Target, Immunity protein 8 from Paenibacillaceae (possibly one domain of it): MLVIKALTKIFEDWGDDIDDFYITYHVDISPKEINGASDLFSFELISPRRLERMVGQGDIIIGRGHIITGDFNEKKLEETLRHIINKCSDGDINKANHNLSKYFRWEMDE

Starting binder, a 116-residue nanobody: QVQLQESGGGLVQAGGSLRLSCAASGNSISNLVVGWYRQAPGKEREFVAGIGGDGTNYADSVKGRFTISRDNAKNTVYLQMNSLKPEDTAVYYCAADDPLRQGFYWGQGTQVTVSS

The site lay across the target's β-strands and neighbouring loops. Binder CDR1 and CDR2 sat near target Ile10 and Phe11, framework residues covered target His26 and Leu40, and CDR3 reached target Ser42, Arg64 and Arg105. Numbering is sequential along each chain rather than by an antibody scheme.

However plausible, the structures and binding effects here were computed, not measured. Each mutant was compared with the parent sequence, the best design up to that point. All changes were in the binder.

## Mutant 1

Gly52Met with Gly53Val weakened predicted binding. Both CDR2 glycines had only grazed target Phe11. Met52 packed against that ring, but Val53 found no lasting partner and binder Val33 lost its own contact with it, suggesting that one contact had displaced another.

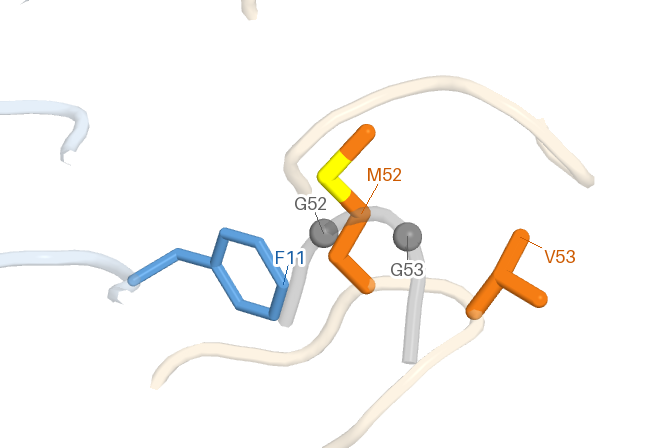
Gly52Met and Gly53Val near target Phe11, with old side chains gray, new ones orange and target residues blue. Here and below, any dashes link polar atoms that lie close in one sampled model; the text counts only contacts that most of the models share.

## Mutant 2

Gly53Trp and Leu100Tyr were examined together. Modelled binding was enhanced, and both were kept. Trp53 lay against target Phe11 and Tyr22 and hydrogen-bonded to target Asp13. In CDR3, Leu100 had only brushed target Ile60 and Ile62, whereas Tyr100 hydrogen-bonded to target Asp59. Aromatic side chains with a donor group plausibly suited these partly acidic patches.

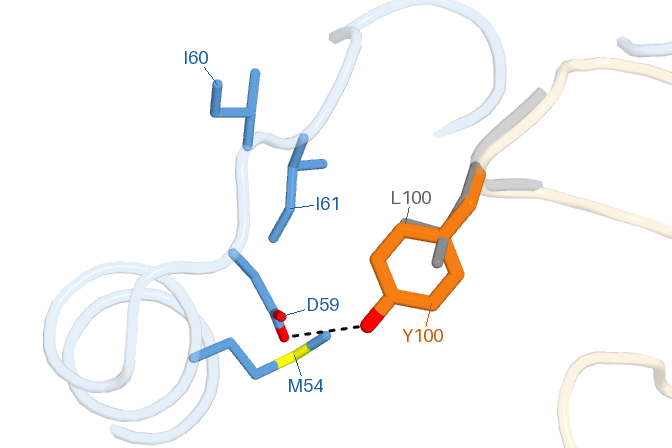
Leu100Tyr beside target Met54, Asp59, Ile60 and Ile61.

## Mutant 3

Relative to the parent sequence, Trp53Gly, Asp97Val, Pro99Phe and Gln102Ser greatly weakened the predicted association. No reliable bound structure emerged, so the new contacts were unknown. The changes removed both the Trp53 ring and the Asp97 carboxylate, which had hydrogen-bonded to target His26 and Ser42 and paired with target Arg105.

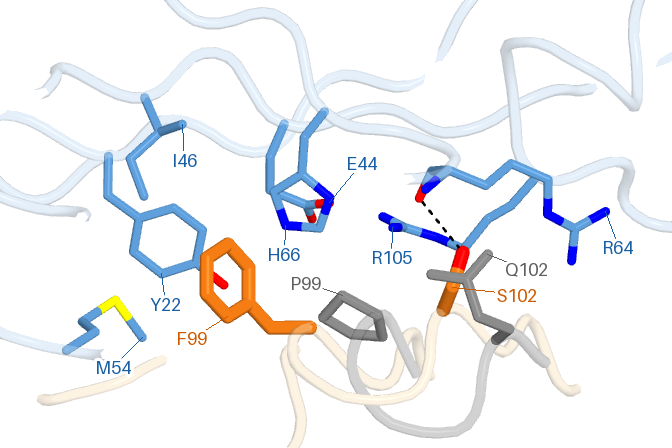
Pro99Phe and Gln102Ser among target Tyr22, Glu44, Arg64 and Arg105.

## Mutant 4

For Gly52Ser with Asp98Met, computed affinity was far lower. The original residues had made only glancing contact with target Phe11 and Arg105, respectively. The mutant could not be placed with confidence, leaving the cause unexplained.

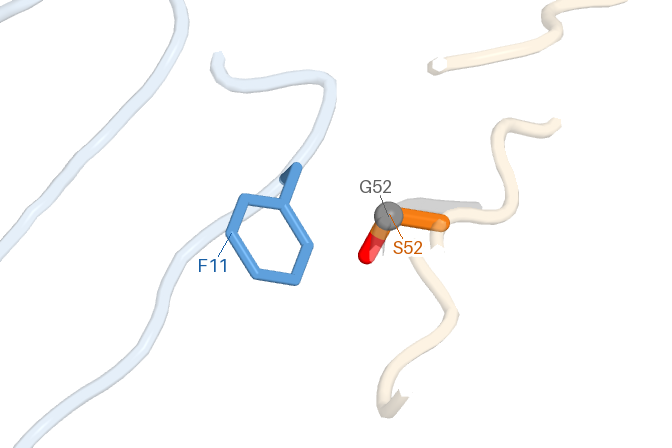
Gly52Ser next to target Phe11.

## Mutant 5

Asp97Ala with Tyr100Lys sharply weakened predicted binding. Lys100 formed a salt bridge with target Asp59 in place of the tyrosine's hydrogen bond. Ala97, however, gave up the bonds to target His26, Ser42 and Arg105, probably the more costly exchange.

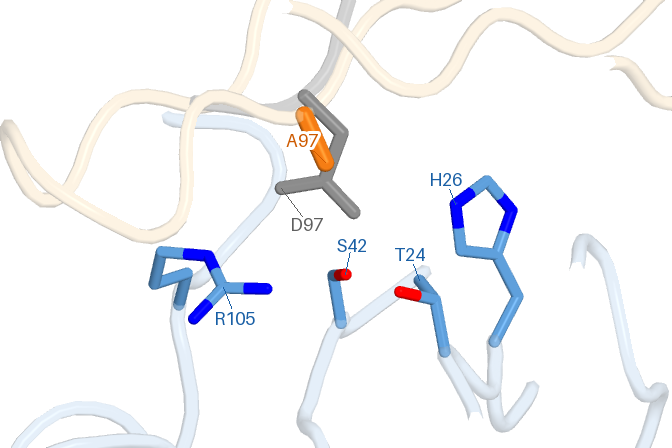
Asp97Ala facing target Thr24, His26, Ser42 and Arg105.

## Mutant 6

Asp54Glu, Asp98Phe, Tyr100Trp and Tyr105Ile were tested together, and modelled binding was much diminished. Glu54, like the aspartate, left a negative charge near target Asp13. None of the new hydrophobic residues held a stable contact, so position 100's bond to target Asp59 and position 105's packing on target Glu110 went unreplaced.

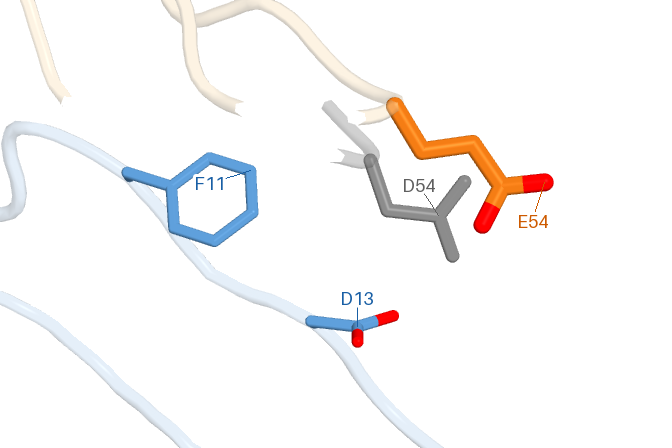
Asp54Glu near target Phe11 and Asp13.

## Mutant 7

Gly35Ser strengthened the predicted association and joined the parent sequence. The CDR1 glycine had no steady partner, and serine came just within reach of target Ile10 and His26. Elsewhere, binder Tyr100 gained packing on target Met54, and binder Asp97 no longer sat close to the like-charged target Glu44. With so little direct contact, the benefit may have been indirect.

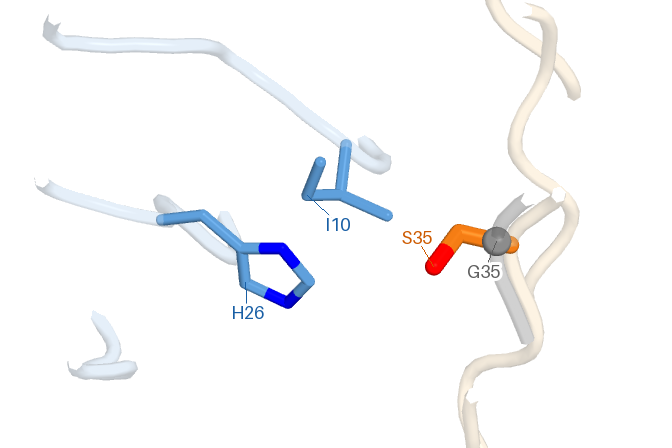
Gly35Ser beside target Ile10 and His26.

## Mutant 8

With Gly50Val, computed affinity was far lower. Valine packed on target Ile10, which the CDR2 glycine had scarcely reached. But binder Val33 left target Thr24, binder Arg45 lost its salt bridge to target Asp28, and binder Asn57 lost its bond to the target Lys9 backbone. The branched side chain apparently wedged a close-fitting surface out of position.

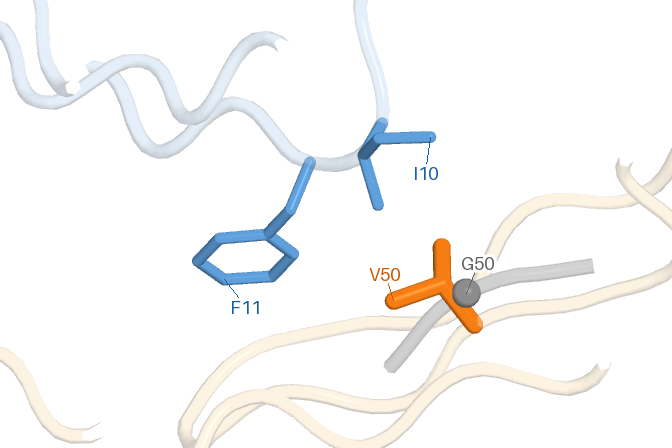
Gly50Val against target Ile10 and Phe11.

## Mutant 9

Gly55Lys, Pro99Ile, Tyr100Lys and Gln102Ser improved predicted binding, and all were carried forward. Lys55 extended along target Phe11, Glu12 and Asp13, bringing positive charge to an acidic stretch. Ile99 added target Tyr22 to the proline's contact with target Glu44. Lys100 formed a salt bridge with target Asp59 and a backbone hydrogen bond with target Ile62, while Ser102 kept hydrogen bonds to target Arg64.

No single change could be credited. Lys100 and Ser102 had each appeared in an earlier, weaker-scoring mutant, but both of those lacked Asp97.

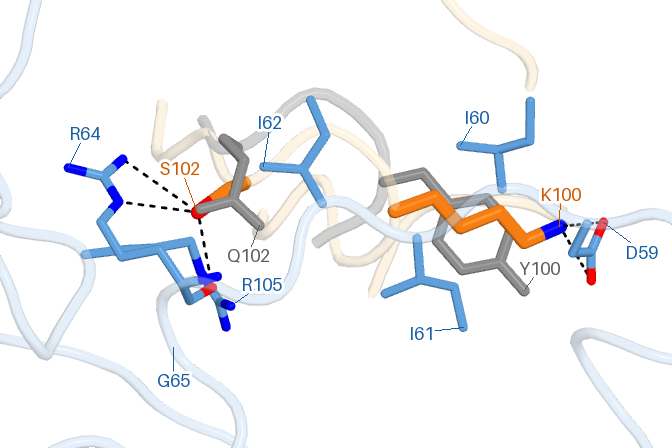
Gln102Ser and Tyr100Lys along target Asp59, Ile62 and Arg64.

## Mutant 10

Gly52Asp and Phe104Ile were examined next. Modelled binding was greatly diminished. Asp52 packed on target Phe11, while binder Trp53 lost that contact. In CDR3, Phe104 had spanned target His26, Leu40, Ser42 and Glu107. The shorter isoleucine kept only Ser42 of these and added target Arg105.

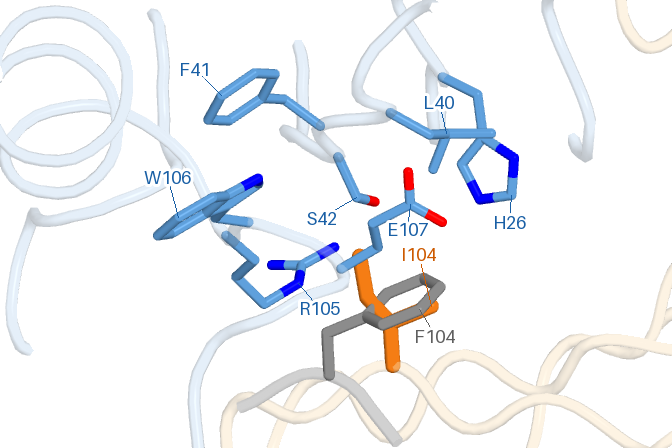
Phe104Ile among target His26, Leu40, Ser42, Arg105 and Glu107.

## Mutant 11

Against the parent sequence, Gly52Val with Asp98Glu greatly weakened the predicted association. Glu98 had no stable partner. Val52 settled on target Phe11, and binder Trp53 lost its packing on target Phe11 and Asp13. Again, a side chain at 52 seemed to crowd its neighbours.

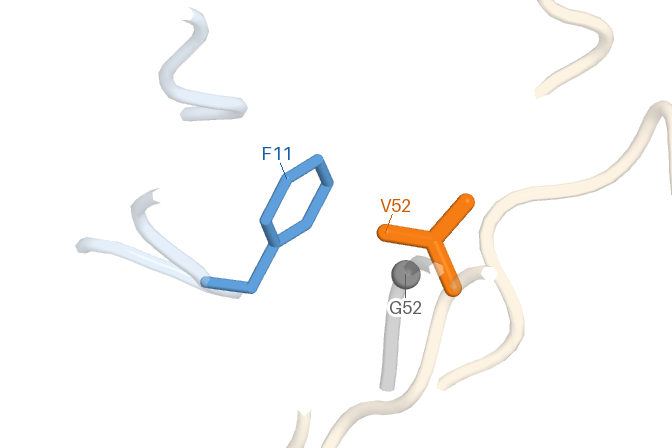
Gly52Val against target Phe11.

## Mutant 12

For Val34Ala, Asn57Met, Lys100Pro and Arg101Tyr together, computed affinity was far lower. Met57 lay along target Lys9 to Glu12 but forfeited the asparagine's hydrogen bond. Pro100 kept the backbone bond to target Ile62 but lost the salt bridge. Positions 34 and 101 contributed little contact before or after, so the lost polar bonds were plausible causes.

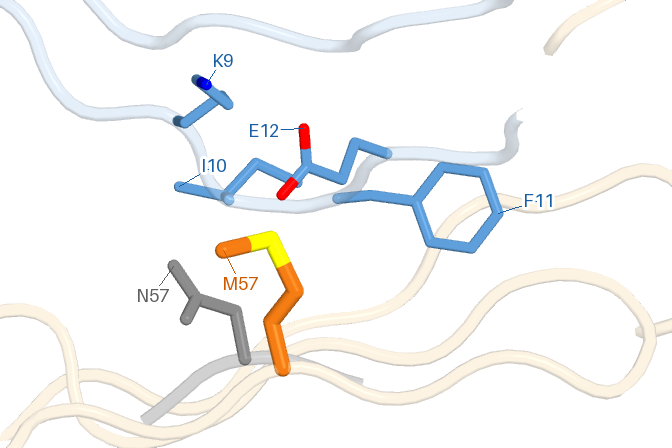
Asn57Met along target Lys9, Ile10, Phe11 and Glu12.

## Mutant 13

Phe104Tyr strongly weakened predicted binding. Tyrosine hydrogen-bonded to target His26 and touched more residues, yet left target Leu40, and binder Trp106 lost its hydrogen bond to target Glu107. As Ile104 had also left Leu40, this spot probably favored the particular shape of phenylalanine.

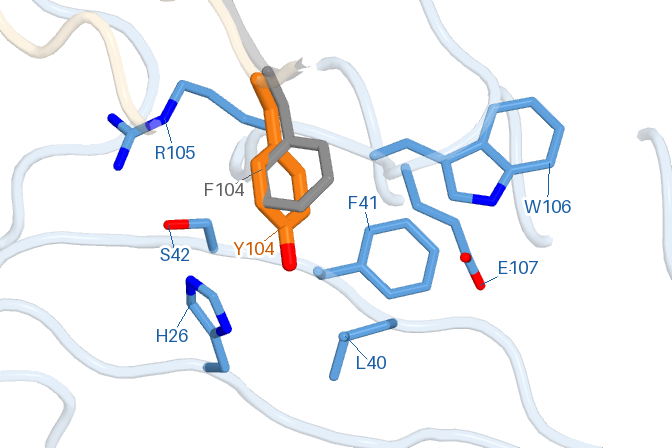
Phe104Tyr among target His26, Leu40, Ser42, Arg105 and Glu107.

## Mutant 14

Gly52Gln, Asn57Asp, Lys100Glu and Gly103Leu were combined, and modelled binding was much diminished. Asp57 exchanged its hydrogen bond for a like-charge approach to target Glu12, and Glu100 lost target Asp59. Both put acid beside acid, which probably hurt. Gln52 contacted target Phe11 as binder Val33 left it, and Leu103 only skimmed the surface.

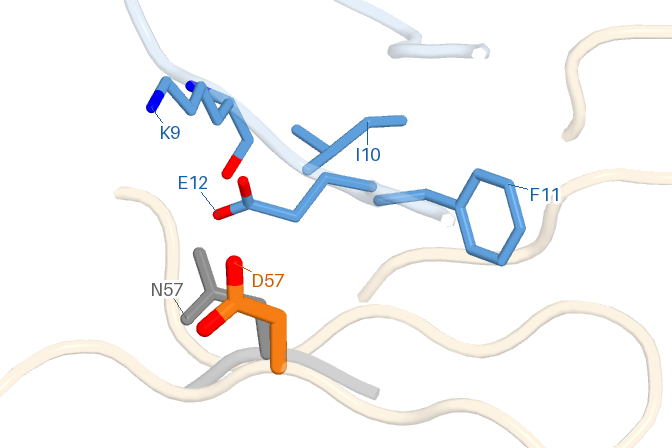
Asn57Asp near target Lys9 and Glu12.

## Mutant 15

Lys100Met weakened the predicted association. Methionine preserved the packing on target Asp59 and the backbone bond to target Ile62, but could not form the salt bridge. This nearly size-matched swap suggested that the lysine's charge itself helped.

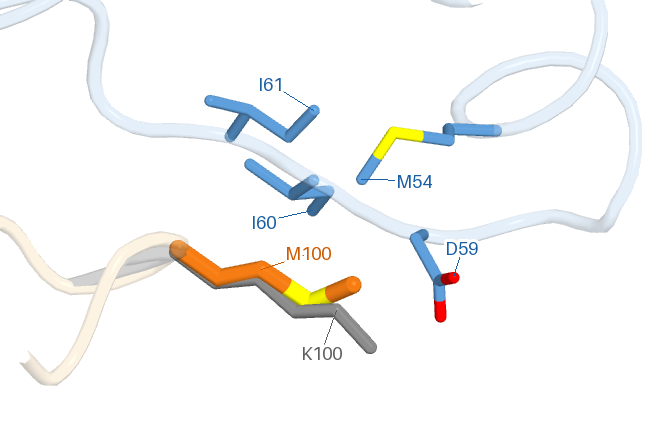
Lys100Met beside target Met54, Asp59, Ile60 and Ile61.

## Mutant 16

With Val33Trp and Ser102Ile, computed affinity was far lower, and no dependable complex was obtained. Val33 had nestled among target Ile10, Phe11 and Thr24, where tryptophan may not have fitted. Isoleucine also removed the hydroxyl that faced target Arg64.

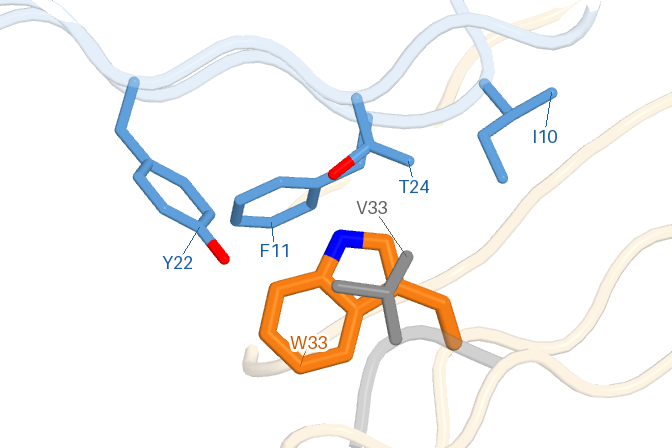
Val33Trp among target Ile10, Phe11, Tyr22 and Thr24.

## Mutant 17

Asp97Val with Lys100Arg greatly weakened predicted binding. Arg100 retained the salt bridge to target Asp59. Val97 still touched target Arg105 but lost the charge pairing and the hydrogen bonds to target His26 and Ser42, making it the likelier cause.

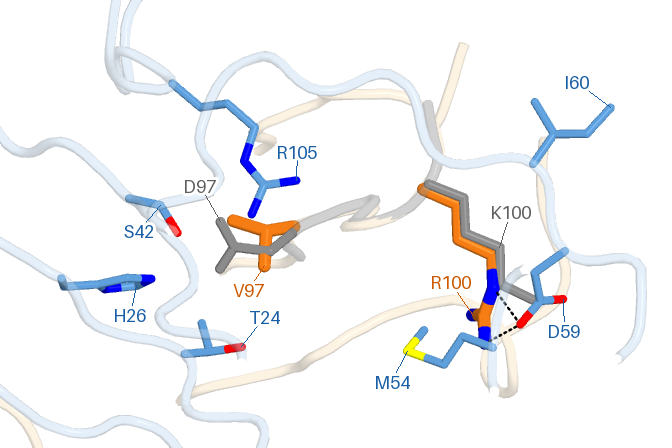
Asp97Val and Lys100Arg with target His26, Ser42, Asp59 and Arg105.

## Mutant 18

Asp97Val was examined with Ser102Gly, and modelled binding was diminished. Val97 again offered only packing on target Arg105, while Gly102 let go of target Ile62 and Arg64. The contacts did not explain why this drop was smaller than in mutant 17.

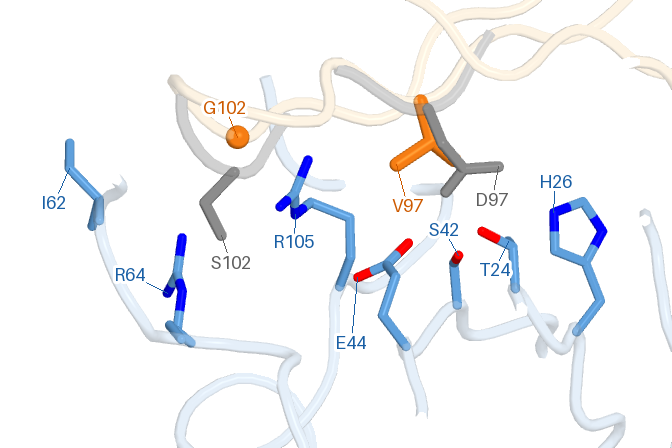
Asp97Val and Ser102Gly with target His26, Ser42, Ile62, Arg64 and Arg105.

## Final design

Mutant 9 was the best overall, with a confidently modelled interface and far better predicted binding than the start. It carried Gly35Ser, Gly53Trp, Gly55Lys, Pro99Ile, Leu100Lys and Gln102Ser.

Final sequence: QVQLQESGGGLVQAGGSLRLSCAASGNSISNLVVSWYRQAPGKEREFVAGIGWDKTNYADSVKGRFTISRDNAKNTVYLQMNSLKPEDTAVYYCAADDIKRSGFYWGQGTQVTVSS

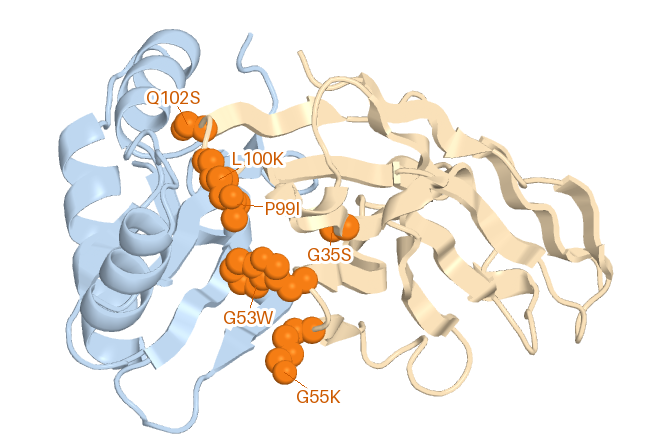
The final complex, with the target pale blue, the binder pale orange and side chains that differ from the start as orange spheres.

In CDR3, the predictions favored aspartate at 97 for target His26, Ser42 and Arg105, phenylalanine at 104 over target Leu40, and lysine at 100 for target Asp59. Ile99 against target Tyr22 and Ser102 against target Arg64 also belonged to the best design, though neither was tested alone.

Around target Ile10 and Phe11, the predictions favored compact binder residues (Val33, Ser35, Gly50 and Gly52), with Trp53 and Lys55 reaching toward target Asp13 and Asn57 bonding to the target backbone. Binder framework residues Tyr37, Glu44, Arg45, Phe47 and Trp106 completed the interface and were never varied.

The predictions argued against added bulk at binder position 50, acids facing target Glu12 or Asp59, and even a hydroxyl on binder Phe104. Every mutant that replaced binder Gly52 or Asp97 also fared worse, though always alongside other changes. An extra contact was seldom worth displacing those already in place.